# Editing a nanobody against a cyanobacterial acyl carrier protein

The target is an acyl carrier protein from Cyanophyceae.

Target sequence: MDTQNILKTYISQTLLNDRQLVEIDDDLLGESIIDSMGVMQLVAFVEMTFNCKVPQSDITITNFRTIKAIDTYLSNRSL

Starting nanobody, numbered sequentially along the chain: QVKLQESGGGLVQPGESLTLSCAVSVRISSFDLMGWYRQAPGKQREMVASISDGGATNYLDSVKGRFTVSRDNTKNTVKLQMNSLKPEDTAIYYCNAFRLDEDGYEAYWGQGTQVTVSS

Here is the predicted structure of the unmutated complex.
Amino acid sequence: MDTQNILKTYISQTLLNDRQLVEIDDDLLGESIIDSMGVMQLVAFVEMTFNCKVPQSDITITNFRTIKAIDTYLSNRSL
Amino acid sequence: QVKLQESGGGLVQPGESLTLSCAVSVRISSFDLMGWYRQAPGKQREMVASISDGGATNYLDSVKGRFTVSRDNTKNTVKLQMNSLKPEDTAIYYCNAFRLDEDGYEAYWGQGTQVTVSS
Repeated sequence: MDTQNILKTYISQTLLNDRQLVEIDDDLLGESIIDSMGVMQLVAFVEMTFNCKVPQSDITITNFRTIKAIDTYLSNRSL
Repeated sequence: QVKLQESGGGLVQPGESLTLSCAVSVRISSFDLMGWYRQAPGKQREMVASISDGGATNYLDSVKGRFTVSRDNTKNTVKLQMNSLKPEDTAIYYCNAFRLDEDGYEAYWGQGTQVTVSS
């Protein structure tokens, strides 16, 4: 299962309780898909699932606005 | 600094309505999300309603159809219209403002306003 599908599944099943399908380009905040606490839950899920630490300074619009952005962020961290 | 001040709480009977208001000291269009959370004694804080800068809304299932979140960018306020109130709606209600920017995130909370629905 690739990173994007892992994130889609978590957001849809756990944060939204299967009420909404989420696409990788959906604006998670601008479409009110997740709330402020949902962002923090998503960060915690990323840390646990991908065995990494996400400093507060990395929780940015560039890195966390969409599933695609999170995937790119995680890929770039290996550098 | 950013200040959020809730008002409109009180004691009501079941079936009655209240309107909560959140006055914000800065332009509310600068936030990605604004909304309302509540916390009842012995329970975790939960999202009740959220509204994005573009007007997209989300609601807790148990309040959907009874509560309406709205915003007025001219008055820098966010409101929660609460209709058909039930005893289980009793809680402290908090206004929240949230944004992601290039340097991290910012989250702001009001001090809360008590809503009590008697049995």

Every structure and every change in binding described here is a computer prediction, not an experimental observation.

## CDR2 and the target's Gly30–Ser32 stretch

The first trial is Ile51→Val, in the nanobody's CDR2, where isoleucine only grazes the target's Ser32. The edited design ranks about the same, so the starting design remains the template, the best so far and the base for the next edit. Valine keeps the same faint contact, suggesting that the extra methylene matters little.

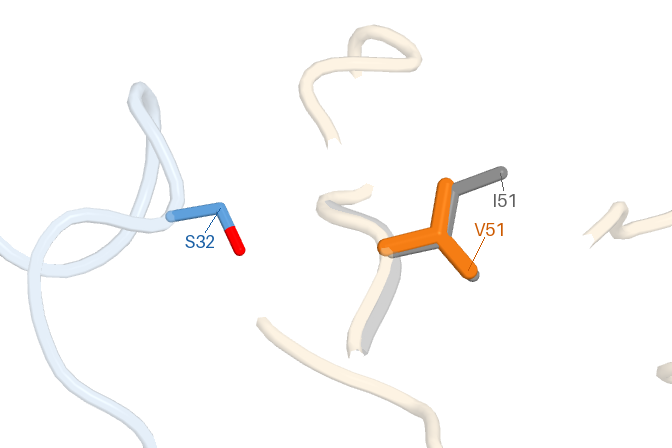
Ile51→Val beside target Ser32, with the old side chain in gray, the new one in orange and the target in blue. These views use one predicted model apiece and draw its polar contacts as dashes; the text follows the consensus of the predictions, so the two can differ.

Next door comes Ser52→Thr. The serine rests against the target's Gly30 and hydrogen-bonds to its backbone. This design ranks far lower, and it has no reliable predicted position on the target. Threonine still offers a hydroxyl, so the likely trouble is its added methyl, in a spot pressed close to the target's main chain.

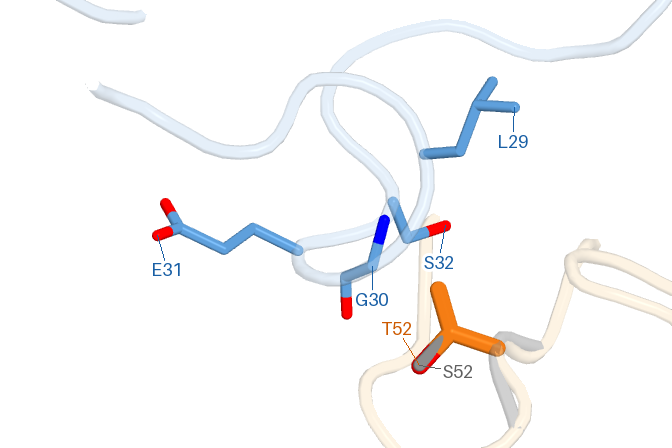
Ser52→Thr, overlaid on the earlier design's pose, with target Leu29, Gly30, Glu31 and Ser32.

## CDR3 at the patch around target Ile61

Leu100→Asn changes a CDR3 residue that nestles among the target's Leu29, Ile59, Thr60, Ile61 and Phe64. The ranking falls steeply, and the modelled complex becomes uncertain. Asparagine is close to leucine in size, but its amide needs hydrogen-bond partners that this largely hydrophobic patch probably cannot supply.

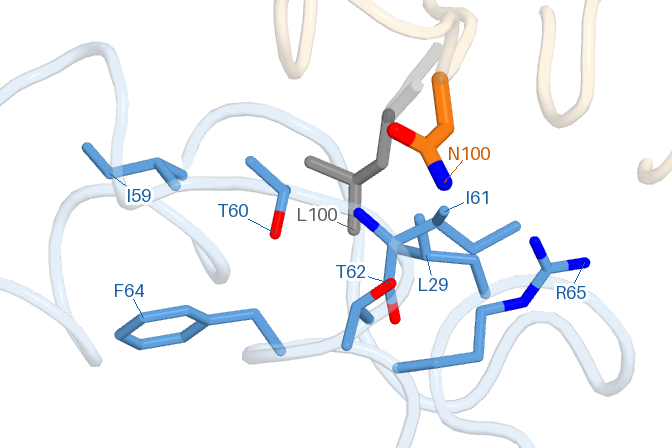
Leu100→Asn, overlaid on the earlier design's pose, with target Leu29, Ile59 to Thr62, Phe64 and Arg65.

## The CDR flanks and the target's Ser32 and Arg65

Back in CDR2, Asn58→Arg replaces a residue that lies against the target's Ser32 and hydrogen-bonds to its backbone. The design ranks higher and becomes the template. Arginine keeps that bond, adds others to the target's Gln20 and Ile33 backbone, and leans on Leu16 and Ile33. Elsewhere, the nanobody's Tyr37 gains a hydrogen bond to the backbone of target Met37. The benefit plausibly comes from a long side chain that carries hydrogen-bond donors farther across the surface.

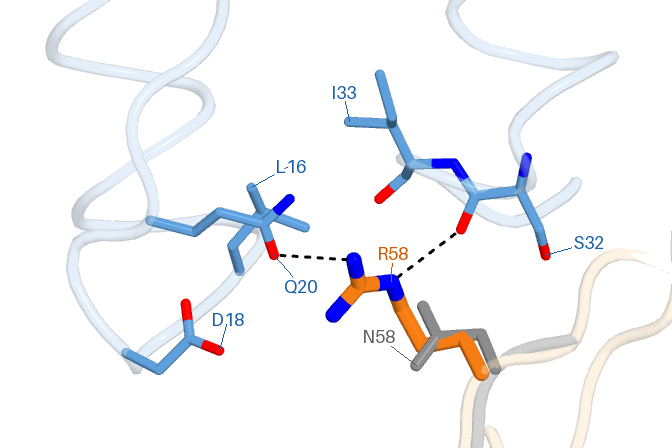
Asn58→Arg with target Leu16, Asp18, Gln20, Ser32 and Ile33.

Glu106→Ser alters a CDR3 residue that has no lasting contact with the target. It ranks higher, and the template now carries Asn58→Arg/Glu106→Ser. Serine makes no steady contact either, so the contacts leave the gain unexplained. Shedding a negative charge near an acidic protein is one possibility.

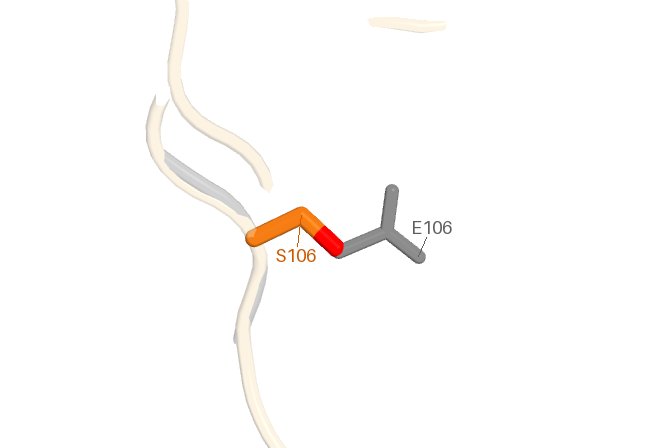
Glu106→Ser, with no target residue near enough to draw.

In CDR1, the edit is Asp32→Pro. In the starting complex, this aspartate touches the target's Leu29 and forms a salt bridge with Arg65. Proline ranks much lower, with no trustworthy placement on the target. It removes the charge and also constrains the loop's backbone, and this trial cannot tell those effects apart.

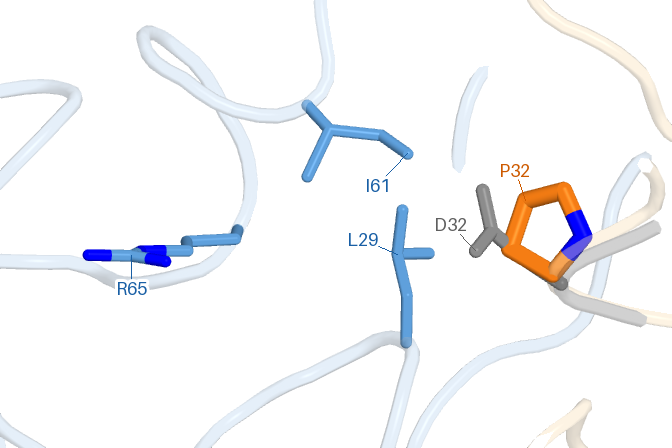
The nanobody's Asp32→Pro with target Leu29, Ile61 and Arg65.

Arg58→Asn puts the original residue back while keeping Ser106. The outgoing arginine touches the target's Leu16, Gln20, Ser32 and Ile33. The reversal ranks lower, so arginine stays. Asparagine hydrogen-bonds to the backbone of target Ser32 and Ile33 but misses Leu16 and Gln20, which supports the idea that reach is useful here.

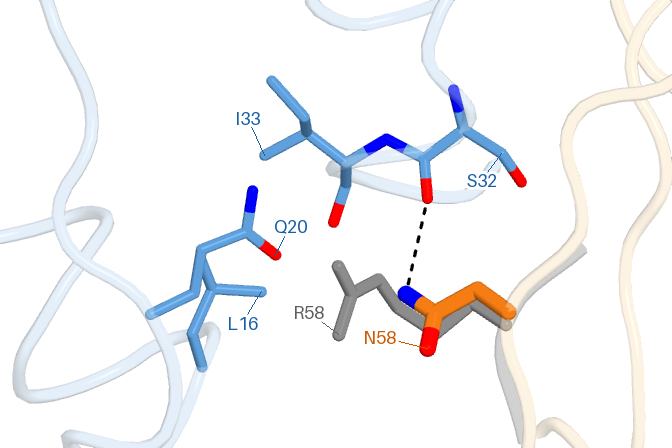
Arg58→Asn with target Leu16, Gln20, Ser32 and Ile33.

## CDR3 along the target's Ser57–Arg65 segment

Leu100→Met returns to the leucine among the target's Leu29, Ile59, Thr60, Ile61 and Phe64, which in this template also touches Arg65. Methionine ranks lower. It keeps all those neighbors except Arg65. Meanwhile, the nanobody's Arg58 gains a salt bridge to target Asp35, and its Glu102 gains a hydrogen bond to target Thr62. Given the larger drop with asparagine, the patch seems to favor a hydrophobic residue, and to suit branched leucine better than flexible methionine.

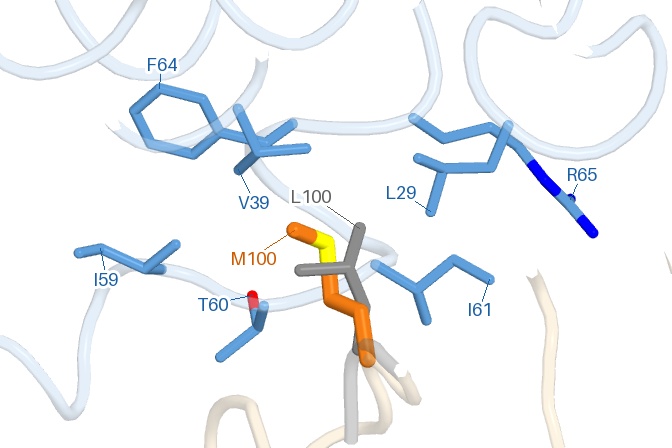
Leu100→Met with target Leu29, Val39, Ile59, Thr60, Ile61, Phe64 and Arg65.

Farther along the loop, Asp103→Ser swaps a residue that just brushes the target's Ser57 and Thr60. The result ranks far below the template. Serine brushes the same residues, and the bond from nanobody Glu102 to target Thr62 appears again, so the contacts do not account for the drop. Aspartate may help hold CDR3 in shape.

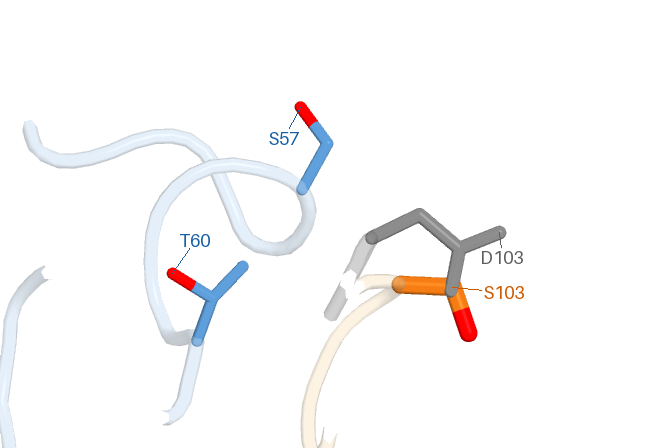
Asp103→Ser with target Ser57 and Thr60.

## CDR2 beside target Gly30 and Ser32

Thr57→Gly removes a CDR2 side chain from a position that only skims the target's Ser32. The ranking is essentially unchanged, and the template keeps threonine. Glycine skims the same serine, so the side chain appears to contribute little.

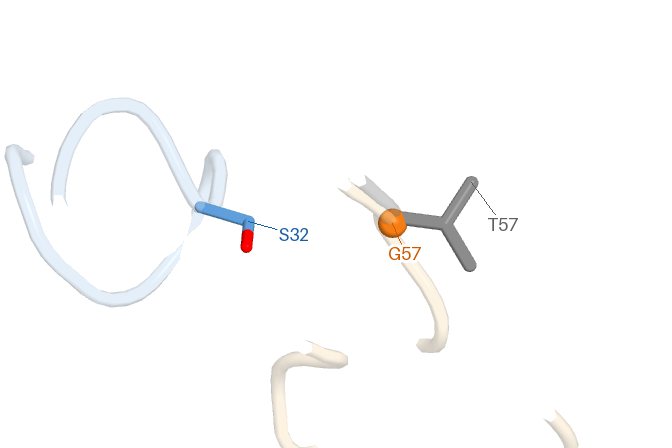
Thr57→Gly beside target Ser32.

Ser52→Asp revisits the serine that hydrogen-bonds to the backbone of target Gly30. Aspartate ranks much lower, and the prediction cannot settle on a dependable complex. A carboxylate cannot donate a hydrogen bond as a hydroxyl does, and it would sit near the target's Glu31. Together with the threonine result, this points to a site that needs both small size and a donor.

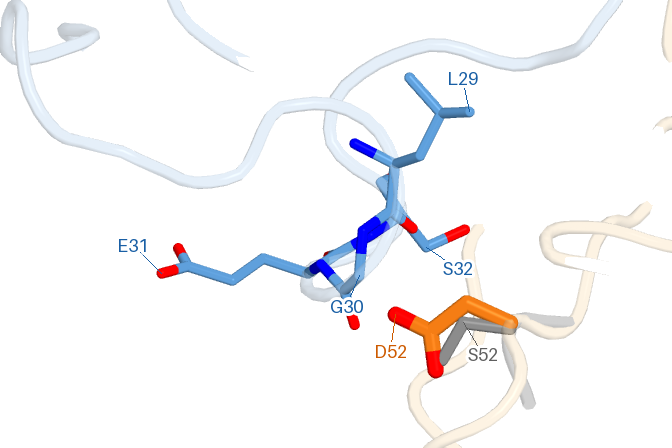
Ser52→Asp, overlaid on the earlier design's pose, with target Leu29, Gly30, Glu31 and Ser32.

## Both sides of the interface: target Thr60, Ile33, Met40 and Glu31

Asp103→Glu keeps the charge but lengthens the side chain that lightly touches the target's Ser57 and Thr60. It ranks lower, though the drop is smaller than with serine. Glutamate grazes only Thr60, and the nanobody's Glu102 picks up contacts with target Ile61 and Thr62. However, Leu100 loses target Phe64, and Tyr105 loses its backbone hydrogen bond to target Ile59. Both the charge and the short length of aspartate may matter for seating the loop.

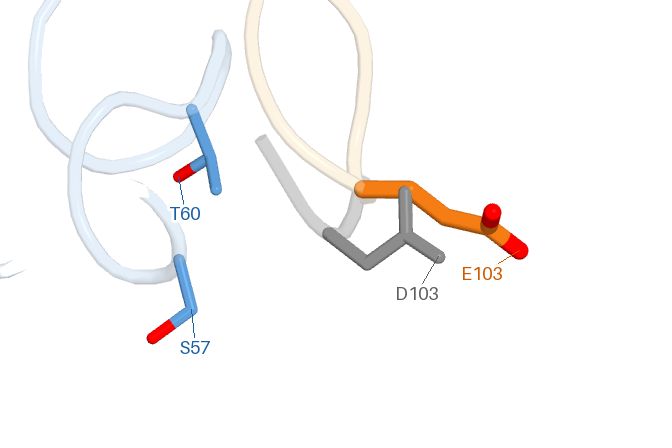
Asp103→Glu with target Ser57 and Thr60.

With Arg58→Tyr, an aromatic ring replaces the arginine that spans the target's Leu16, Gln20, Ser32 and Ile33. The design drops far down the ranking, and its pose is too uncertain to read contacts from. Since even asparagine keeps a defined pose, the rigid ring probably fits poorly where a slimmer polar chain can reach the target's backbone.

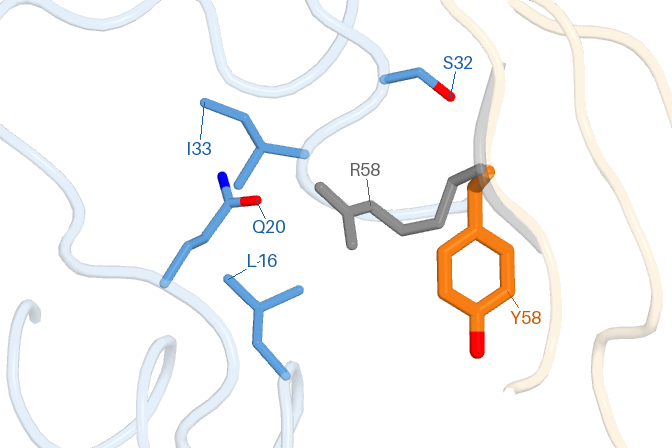
Arg58→Tyr, overlaid on the earlier design's pose, with target Leu16, Gln20, Ser32 and Ile33.

In CDR3, Tyr105→Ile changes a residue that lies against the target's Met40, Gln56 and Ile59 and pairs backbone to backbone with Ile59. Isoleucine ranks far lower. It still touches Ile59, but the backbone bond and the other neighbors are gone. The nanobody's Leu100 also loses target Phe64, and its Tyr37 loses the bond to the target's Met37 backbone, although Glu102 gains target Ile61 and Thr62. Hydrophobicity alone seems insufficient without the breadth of the ring.

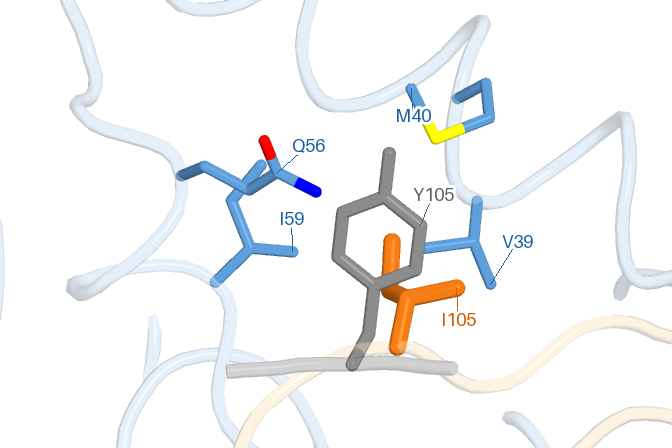
Tyr105→Ile with target Val39, Met40, Gln56 and Ile59.

Ala56→Ser adds a hydroxyl to a CDR2 residue that rests on the target's Glu31. The two designs rank about level, and the template keeps alanine. Serine retains the contact and adds a hydrogen bond to the backbone of target Gly30. That bond may only repay the cost of taking the hydroxyl away from water.

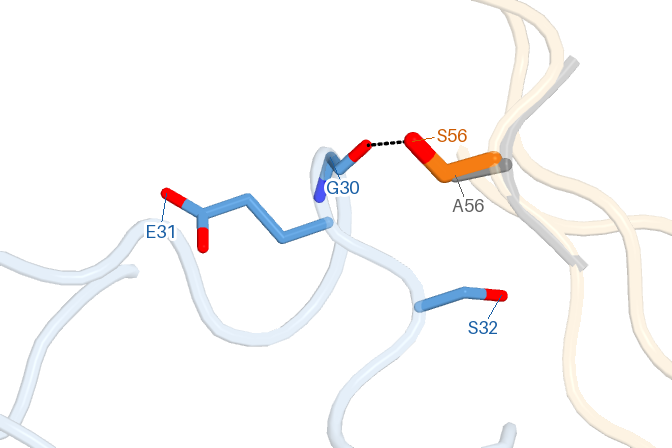
Ala56→Ser with target Gly30, Glu31 and Ser32.

## CDR3 and the target's Ser36–Met40 helix

Ala107→Met lengthens a CDR3 residue that makes no consistent contact with the target. The design ranks higher, and the edit joins the template. Methionine reaches the target's Ser36 and Met37, while the nanobody's Arg58 loses touch with target Leu16. The longer nonpolar chain likely covers helix surface that alanine leaves exposed.

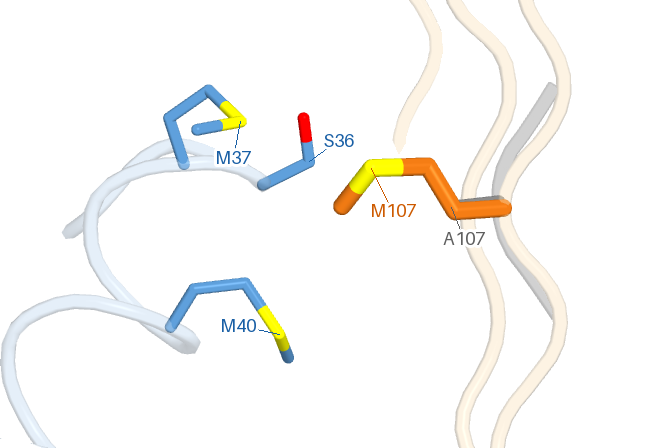
Ala107→Met with target Ser36, Met37 and Met40.

Tyr105→Lys puts a flexible, charged chain in place of the ring that meets the target's Met40, Gln56 and Ile59. This variant ranks far beneath the template. Lysine holds no steady contact with the target, and the nanobody's Leu100 again loses target Phe64. As with isoleucine, the loss spreads beyond the edited position, suggesting that tyrosine helps seat the rest of CDR3.

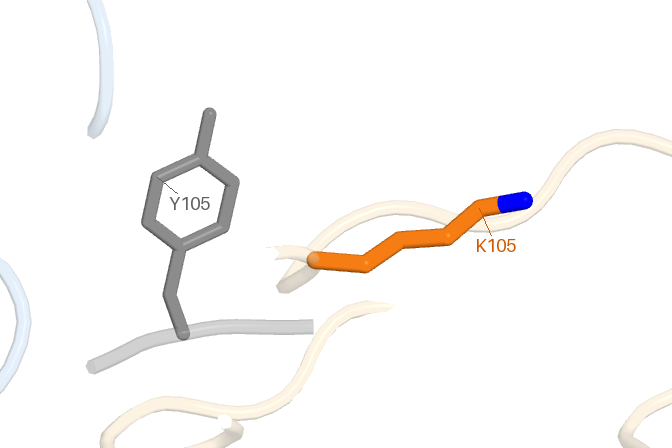
Tyr105→Lys, with the old binder overlaid on the new pose and no target residue near enough to draw.

## The whole interface

The best design carries Asn58→Arg/Glu106→Ser/Ala107→Met. It ranks far higher than the starting nanobody, and its interface is predicted with confidence.

Final sequence: QVKLQESGGGLVQPGESLTLSCAVSVRISSFDLMGWYRQAPGKQREMVASISDGGATRYLDSVKGRFTVSRDNTKNTVKLQMNSLKPEDTAIYYCNAFRLDEDGYSMYWGQGTQVTVSS

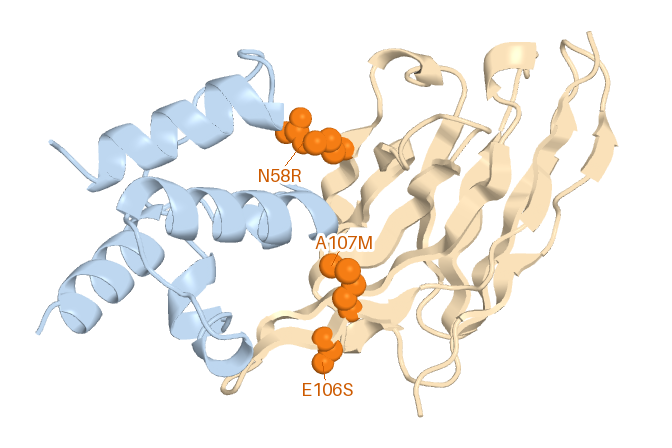
The final complex, with the target in pale blue, the nanobody in pale orange and the side chains that differ from the start as orange spheres.

The predictions favor a CDR3 that lays hydrophobic side chains on the target and pairs with its backbone. Leucine is preferred at nanobody position 100, against the target's Leu29, Ile59, Ile61 and Phe64. Tyrosine is preferred at 105, across the target's Met40, Gln56 and Ile59, and methionine at 107, against the target's Ser36 and Met37. The nanobody's Phe98 also covers that helix, its Tyr37 and Asn96 hydrogen-bond to target Ser36, and its Asp101 pairs with the backbone of target Ile61, though no trial edits these.

In CDR2, the predictions favor a small hydrogen-bond donor at 52, serine, facing the target's Gly30. Arginine is the best residue tried at 58, although its contacts are not among those that persist in the final model. Nanobody positions 51, 56 and 57 tolerate the edits tried without benefiting from them.

The changes to avoid, by these predictions, are extra bulk or charge at nanobody position 52, a ring at 58, proline at 32, a polar residue at 100 and loss of the ring at 105. Contacts alone are an incomplete guide. The nanobody's Asp103 hardly meets the target yet is best kept, and serine is favored over glutamate at 106 with no steady contact at all.